# Nanobody Variants Against a FadR/GntR Family Regulator

The target was a FadR/GntR family transcriptional regulator from an unclassified Pantoea.

Target sequence, possibly a single domain of the protein: MAFREAIEPQAARLAALHATQAQRTELSLLFREMIAVCAASKFDLARWLEADSAFHRLIFHSTDNCFYIPFGNLLETIFKCFFTWPSSAQDIFLDEHRKIYEAIMIGDADAAHRASMNLMLNSTQPRL

Starting nanobody, numbered sequentially rather than by an antibody scheme: EVQLVESGGGLVQAGGSLRLSCVASGITLEDSMNAWYRQPPGNERDWVATIRDEKTGYADSVKGRFTVSRDNAKNTLYLQMNSLEPEDTATYYCWDDDELIWGQGTLVTVSS

The predicted pose of the binder on its target:
Amino acid sequence: MAFREAIEPQAARLAALHATQAQRTELSLLFREMIAVCAASKFDLARWLEADSAFHRLIFHSTDNCFYIPFGNLLETIFKCFFTWPSSAQDIFLDEHRKIYEAIMIGDADAAHRASMNLMLNSTQPRL
Amino acid sequence: EVQLVESGGGLVQAGGSLRLSCVASGITLEDSMNAWYRQPPGNERDWVATIRDEKTGYADSVKGRFTVSRDNAKNTLYLQMNSLEPEDTATYYCWDDDELIWGQGTLVTVSS
Repeated sequence: MAFREAIEPQAARLAALHATQAQRTELSLLFREMIAVCAASKFDLARWLEADSAFHRLIFHSTDNCFYIPFGNLLETIFKCFFTWPSSAQDIFLDEHRKIYEAIMIGDADAAHRASMNLMLNSTQPRL
Repeated sequence: EVQLVESGGGLVQAGGSLRLSCVASGITLEDSMNAWYRQPPGNERDWVATIRDEKTGYADSVKGRFTVSRDNAKNTLYLQMNSLEPEDTATYYCWDDDELIWGQGTLVTVSS
């Protein structure tokens, strides 16, 4: 999706540069929740979707940019209208989320951009 | 018991230098992401620096003045602080991302 490919990687870049301590701590807690969902003996899709939505919303809110913050506020509506949510554990891409998280925490804007682009590209490609 | 213990804080004049240490026990720092945060008096905790493997990142306010490093043989995280300014006055905390724990902090006071 060209829209997500244009917007989400730039939001991740800006979050790596501008996230506050409170936002970085919150991102750590959200990623810990994502790990817990993946480690549970029974995959809870609703729990994953809540954590995933909050993770991406926080990234938009962490950009310190008035044009990006509203997208975080509308993220659930945008995804429901334009994207298909994952249907199984195989579609969650935990390691790709980890790379975004780590790049933001270390403040590496270029790595954050690349990791977000890779997530977007991997989530739209067939897996063989 | 999992523990992070910071040390090396103190009173220093502006322009001076300090080296902070954070010794870990009960965990191995080598494979985790570690960070330094600081809490200025009466303010919230701010990110300072992060290290994972050989990659480091710094807040803009300390870039070029502070250096984070890790000695895996001693299981110790370091923060070398040079060209200190009064605005660097804070309690400095180390953080381990794998265990999601903080140390107890070490106070740095920079006088003008």

All the structures and binding outcomes we will look at were computed, and none was measured.

## 1. R52P, D97S and L100M

We began with three replacements in the starting nanobody, our first incumbent. Its R52, in CDR2, formed a salt bridge with target E102. In CDR3, D97 hydrogen-bonded to target Y101, and L100 lay against target R32.

The combination was predicted to be damaging, and no reliable pose emerged. Removing two charged partners may have cost too much, though proline could also have strained the loop.

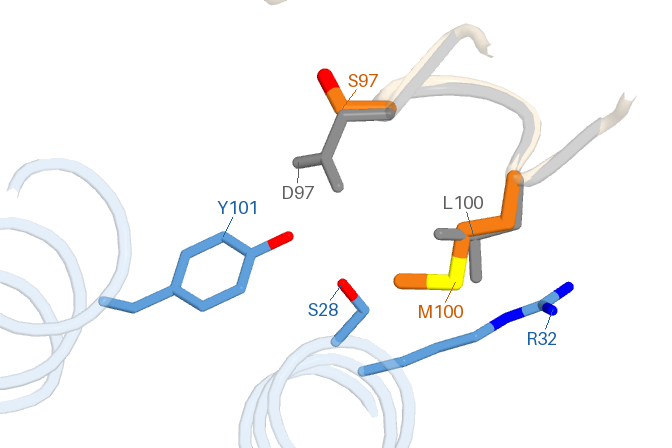
L100M and D97S overlaid on the earlier pose near target S28, R32 and Y101, with old side chains gray, new ones orange and target residues blue. Dashes in these pictures mark polar contacts in a single prediction; some don't hold up in repeat predictions, and the text doesn't count them.

## 2. T50I

Next came binder T50, in CDR2, which hydrogen-bonded to the backbone of target M105 and nestled against M105 and I106.

Isoleucine here was predicted to be damaging. The complex could not be placed with confidence. Isoleucine branches like threonine but has no hydroxyl, so the added hydrophobic bulk probably came at the expense of that hydrogen bond.

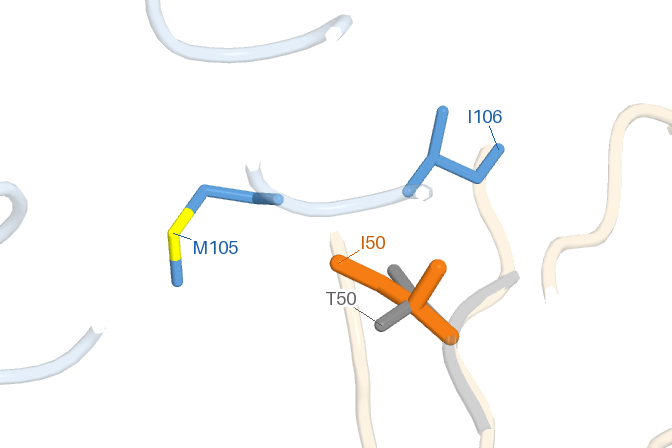
T50I overlaid on the earlier pose beside target M105 and I106.

## 3. L100K

Now consider binder L100 alone, resting against target R32 and here replaced by lysine.

The prediction was a damaging change, with no dependable pose. A positive charge beside an arginine suggests repulsion.

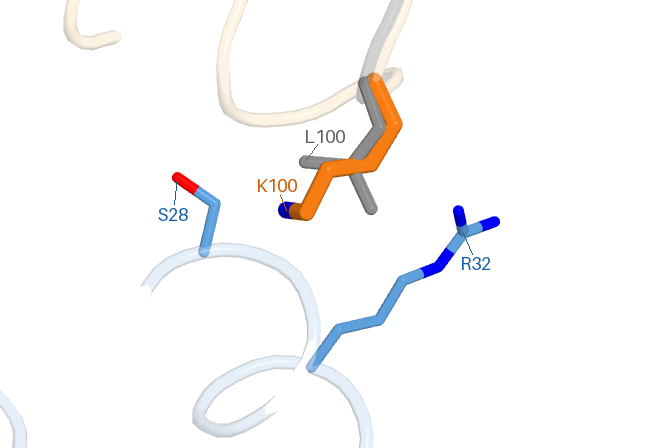
L100K superimposed on the earlier pose near target S28 and R32.

## 4. K55R, D98F and L100E

Binder K55, in CDR2, only grazed target I106. In CDR3, D98 had no consistent partner, while L100 still leaned on target R32.

Replacing all three was predicted to be strongly advantageous, and this variant became the incumbent. R55 formed a salt bridge with target E102 and packed against I106. F98 hydrogen-bonded through its backbone to target R32, while E100 hydrogen-bonded to target S28 and touched L29. The binder's unchanged W95 and W102 also gained contacts, with target S28 and T25 respectively.

CDR3 seems to have settled more fully against that helix, where an acid suits the nearby arginine, but no single replacement could claim the credit.

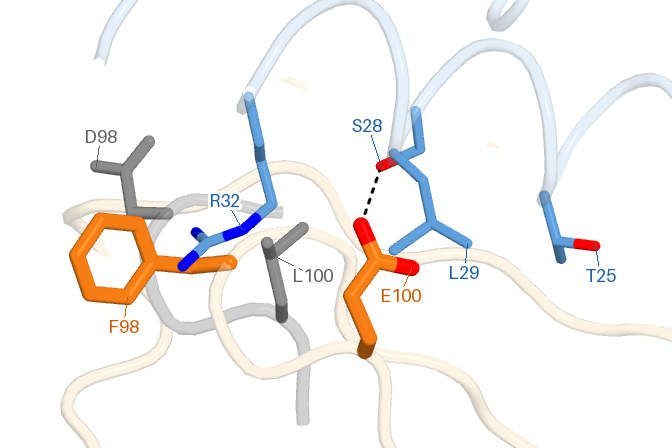
L100E and D98F beside target T25, S28, L29 and R32.

## 5. Y58L

With those three replacements carried forward, we turned to binder Y58, a CDR2 residue that just brushed target I106.

Leucine was predicted to be damaging, although it brushed I106 too. The contacts did not explain this; perhaps the aromatic ring supported the nanobody's own structure.

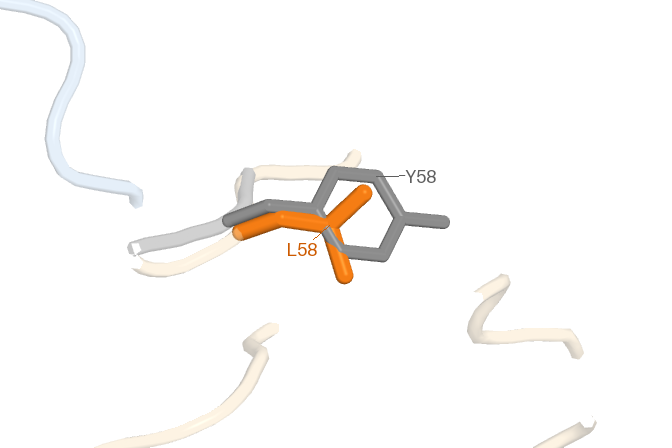
Y58L, with no target residue near enough to be drawn.

## 6. T50W

This variant put tryptophan in place of binder T50, the hydrogen-bond partner of the target's M105 backbone.

The effect was predicted to be severely damaging, leaving no trustworthy pose. An indole was probably far too large for the space beside target M105 and I106.

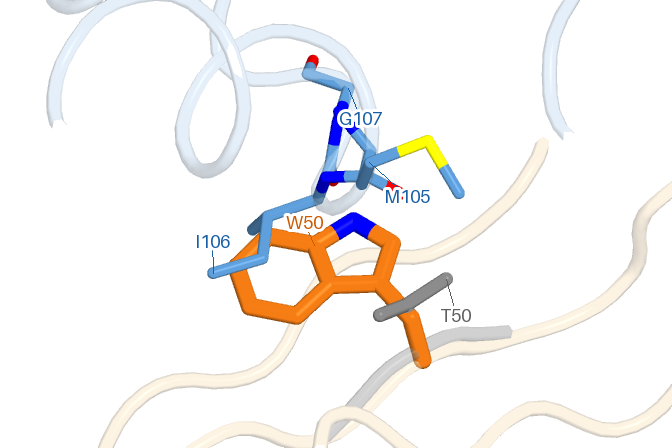
T50W overlaid on the earlier pose against target M105, I106 and G107.

## 7. M33E, T50K and F98K

Binder M33, in CDR1, packed against target Y101, E102 and M105. T50 bonded to the target's M105 backbone, and the backbone of binder F98 bonded to target R32.

Making all three charged was predicted to be highly damaging, and the pose became uncertain. Each replacement had a plausible cost: an acid near target E102, a charge buried against M105, and a lysine near R32.

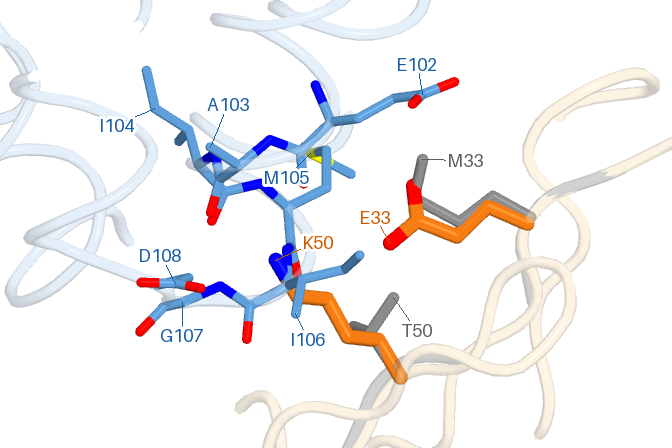
T50K and M33E superimposed on the earlier pose along target E102 to D108.

## 8. R52V, D97T and F98Y

Here the affected contacts were binder R52's salt bridge to target E102, D97's hydrogen bond to target Y101, and F98's backbone bond to target R32.

Together, the replacements were predicted to be damaging, and the nanobody shifted. V52 merely packed against target E102, T97 met target F31, and Y98 hydrogen-bonded to the target's R98. The framework moved too: binder Y37 left target Q21 for S28, and W47 lost target I106. The new contacts apparently did not repay the loss of the original polar anchors.

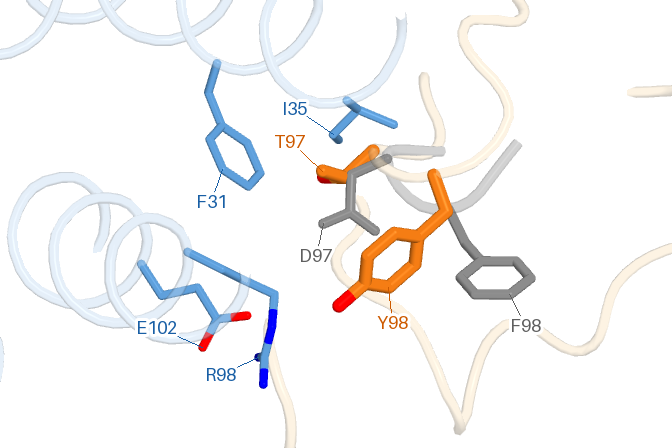
D97T and F98Y near target F31, I35, R98 and E102, with the earlier binder overlaid on the variant's pose.

## 9. T56I, G57V and F98Y

Binder T56 and G57, in CDR2, lay at the fringe of target I106, while F98 made its backbone bond to target R32.

This set was predicted to be very damaging, and no convincing arrangement was found. Valine may have crowded a spot where glycine fitted, though the other replacements could have contributed.

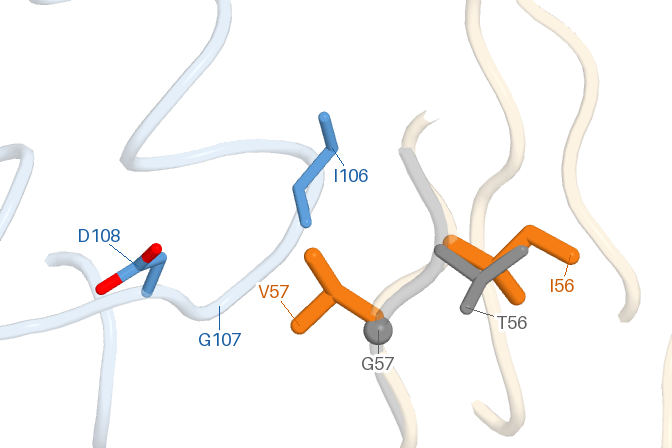
G57V and T56I overlaid on the earlier pose near target I106, G107 and D108.

## 10. G57A

What about adding just a methyl group to binder G57, which hardly touched target I106?

Alanine was predicted to be severely damaging, with no reliable pose. So faint a contact could not explain that. Glycine may have allowed a close approach to the target, or a backbone shape that other residues resist.

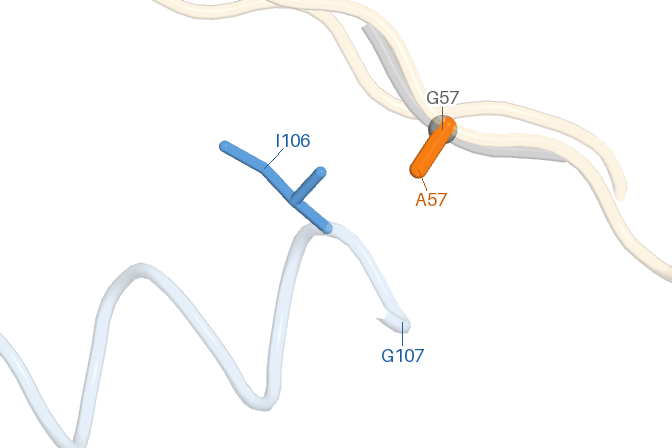
G57A superimposed on the earlier pose beside target I106 and G107.

## 11. G57P

The same binder glycine, at the edge of target I106, was then replaced by proline.

A heavily damaging effect was predicted, and the binding geometry was unresolved. Proline adds bulk and restricts the backbone, so either explanation for alanine would apply here too.

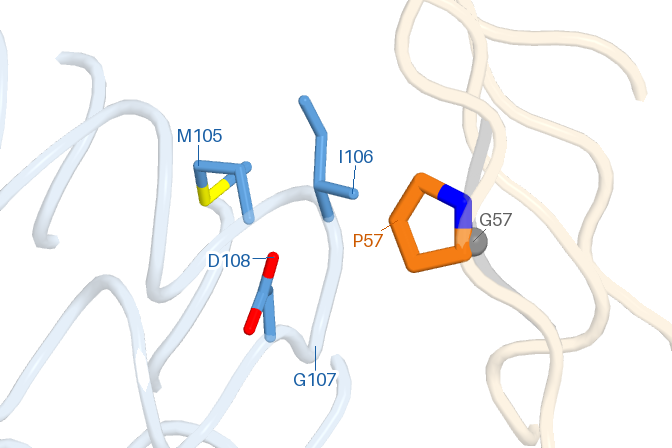
G57P overlaid on the earlier pose along target M105 to D108.

## 12. R55F, F98E and E100V

Binder R55 paired with target E102 and packed against I106. F98 bonded through its backbone to target R32, and E100 engaged target S28 and L29.

These replacements were predicted to be highly damaging. F55 only skimmed target I106, E98 hardly reached R32, and V100 kept L29 without the bond to S28. Elsewhere, binder M33 lost target Y101, and binder W102 lost target T25. Giving up polar contacts in both loops probably loosened the wider interface.

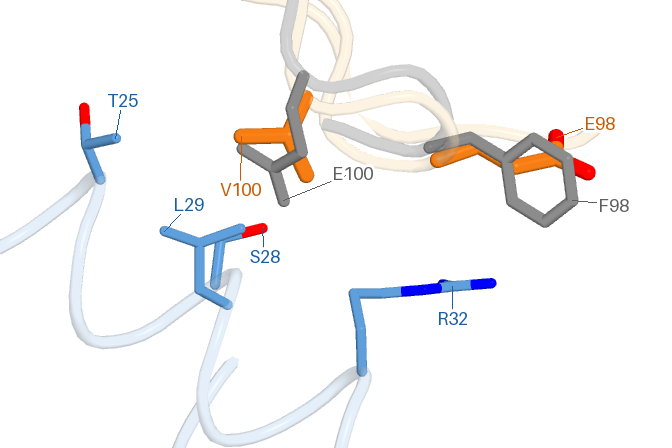
E100V and F98E beside target T25, S28, L29 and R32.

## 13. T50R, G57L and D97E

This variant enlarged binder T50, bonded to the target's M105 backbone; G57, skirting target I106; and D97, bonded to target Y101.

The prediction was severely damaging, without a credible pose. Positions 50 and 57 had each resisted larger residues, so crowding was a likely cause, and we could not judge D97E separately.

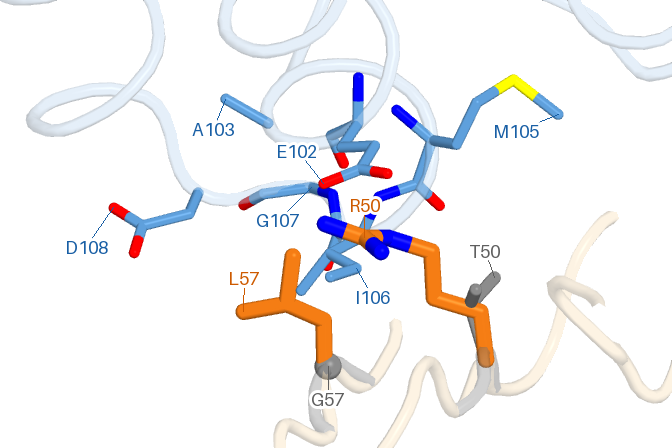
T50R and G57L overlaid on the earlier pose near target E102, M105, I106 and G107.

## 14. Y58F, D97E and E100D

These were chemically conservative replacements. Binder Y58 grazed target I106, while D97 and E100 hydrogen-bonded to target Y101 and S28 respectively.

Collectively they were predicted to be strongly damaging, and the nanobody had no well-defined placement. Both acids kept their charge but changed length, which may have put their carboxylates out of position.

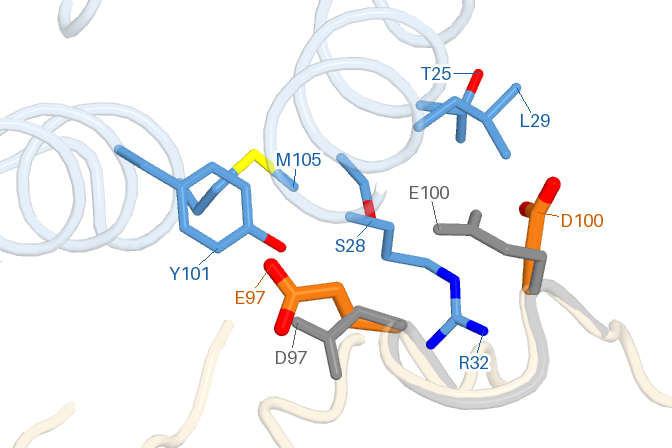
D97E and E100D superimposed on the earlier pose near target S28, L29, R32 and Y101.

## 15. D97S

Now binder D97, the partner of target Y101, was replaced by serine with nothing else altered.

That was predicted to be very damaging. The nanobody adopted a different pose, with S97 against the target's E50. Serine can hydrogen-bond, but it is shorter and neutral, so the aspartate's reach and charge probably helped hold the original orientation.

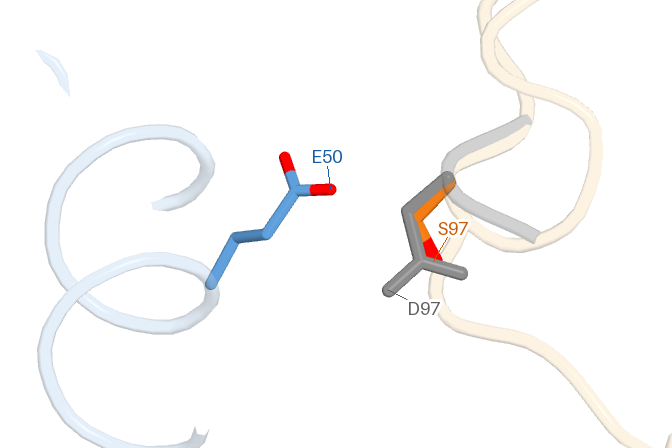
D97S near target E50, with the earlier binder overlaid on the variant's pose.

## 16. M33I

We came back to binder M33, which lay across target Y101, E102 and M105, and exchanged it for isoleucine.

This replacement was predicted to be advantageous, and the variant became the incumbent. I33 touched the same target residues, so no new partner explained the gain. A stiffer, branched side chain may have fitted that patch with less flexibility to lose.

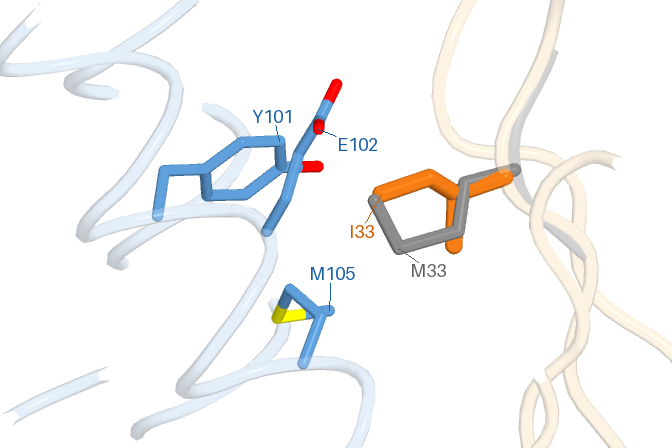
M33I against target Y101, E102 and M105.

## 17. T50F

With I33 in place, phenylalanine replaced binder T50, which still bonded to the target's M105 backbone and packed against M105 and I106.

It was predicted to be severely damaging, and no firm pose resulted. As with tryptophan, a bulky ring without threonine's hydroxyl seemed ill suited to this site.

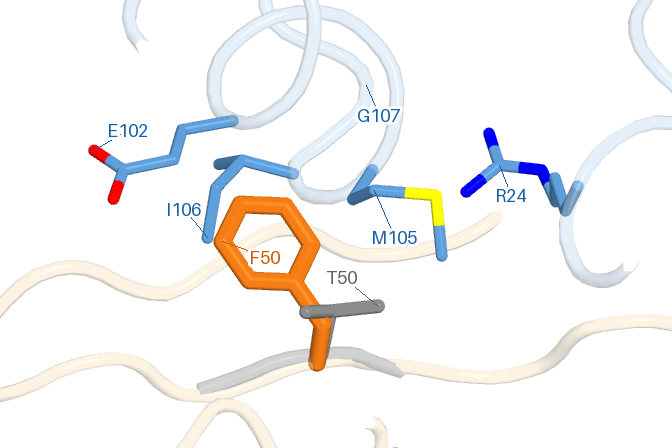
T50F overlaid on the earlier pose near target R24, M105, I106 and G107.

## 18. Y58F

Here binder Y58, in marginal contact with target I106, lost only its hydroxyl.

The replacement was predicted to be tolerated, leaving the incumbent in place. F58 kept the same glancing contact. Taken with the leucine result, this suggested that the ring mattered more than the hydroxyl, and that the acid replacements were the likelier trouble in variant 14.

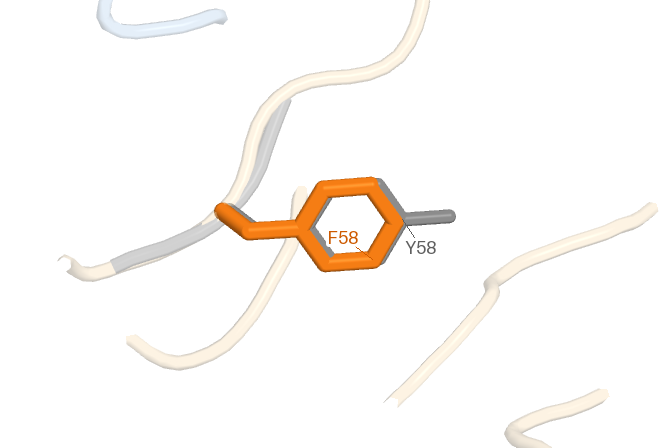
Y58F, with no target residue within drawing distance.

## 19. R55S

In the incumbent, binder R55 packed against target I106 but no longer showed its salt bridge to E102. This variant shortened it to serine.

Serine was predicted to be tolerated, with no clear gain, so R55 stayed. S55 scarcely reached target I106. The arginine thus seemed dispensable in this background, hinting that the CDR3 replacements mattered more in variant 4.

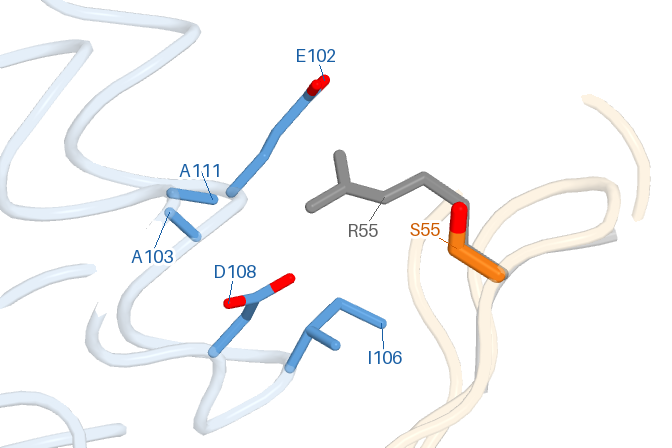
R55S near target E102, I106, D108 and A111.

## What the target wants from a binder

The best design overall came from variant 16 and carried M33I, K55R, D98F and L100E. It had a confidently modelled interface and was predicted to bind far better than the starting nanobody.

Final sequence: EVQLVESGGGLVQAGGSLRLSCVASGITLEDSINAWYRQPPGNERDWVATIRDERTGYADSVKGRFTVSRDNAKNTLYLQMNSLEPEDTATYYCWDDFEEIWGQGTLVTVSS

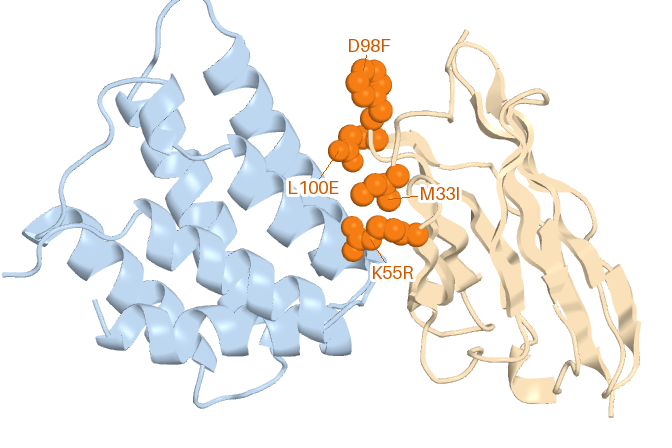
The final complex, with the target pale blue, the binder pale orange and side chains that differ from the start shown as orange spheres.

So what did the predictions favor? Around target Y101, E102, M105 and I106, they favored a compact hydrophobic residue at binder position 33 and threonine at 50, bonded to the M105 backbone. Binder R52 supplied a salt bridge to target E102, though it was never replaced alone. Position 57 called for glycine and 58 for an aromatic ring, while 55 was more forgiving.

In CDR3, they favored two acids. Binder D97 ended up linking target Y101 and R32, and E100 hydrogen-bonded to target S28 while packing against L29 and R32. F98 came with the large predicted gain but had no steady contact in the final model, so its role remained uncertain. Binder Y37, R45, W47, W95 and W102, none of them varied, covered target Q21, R24, T25 and S28.

The predictions argued against bulk or charge at binder position 50, any side chain at 57, lysine at 100 and giving up the aspartate at 97. Less conclusively, they also discouraged changing the lengths of those two acids.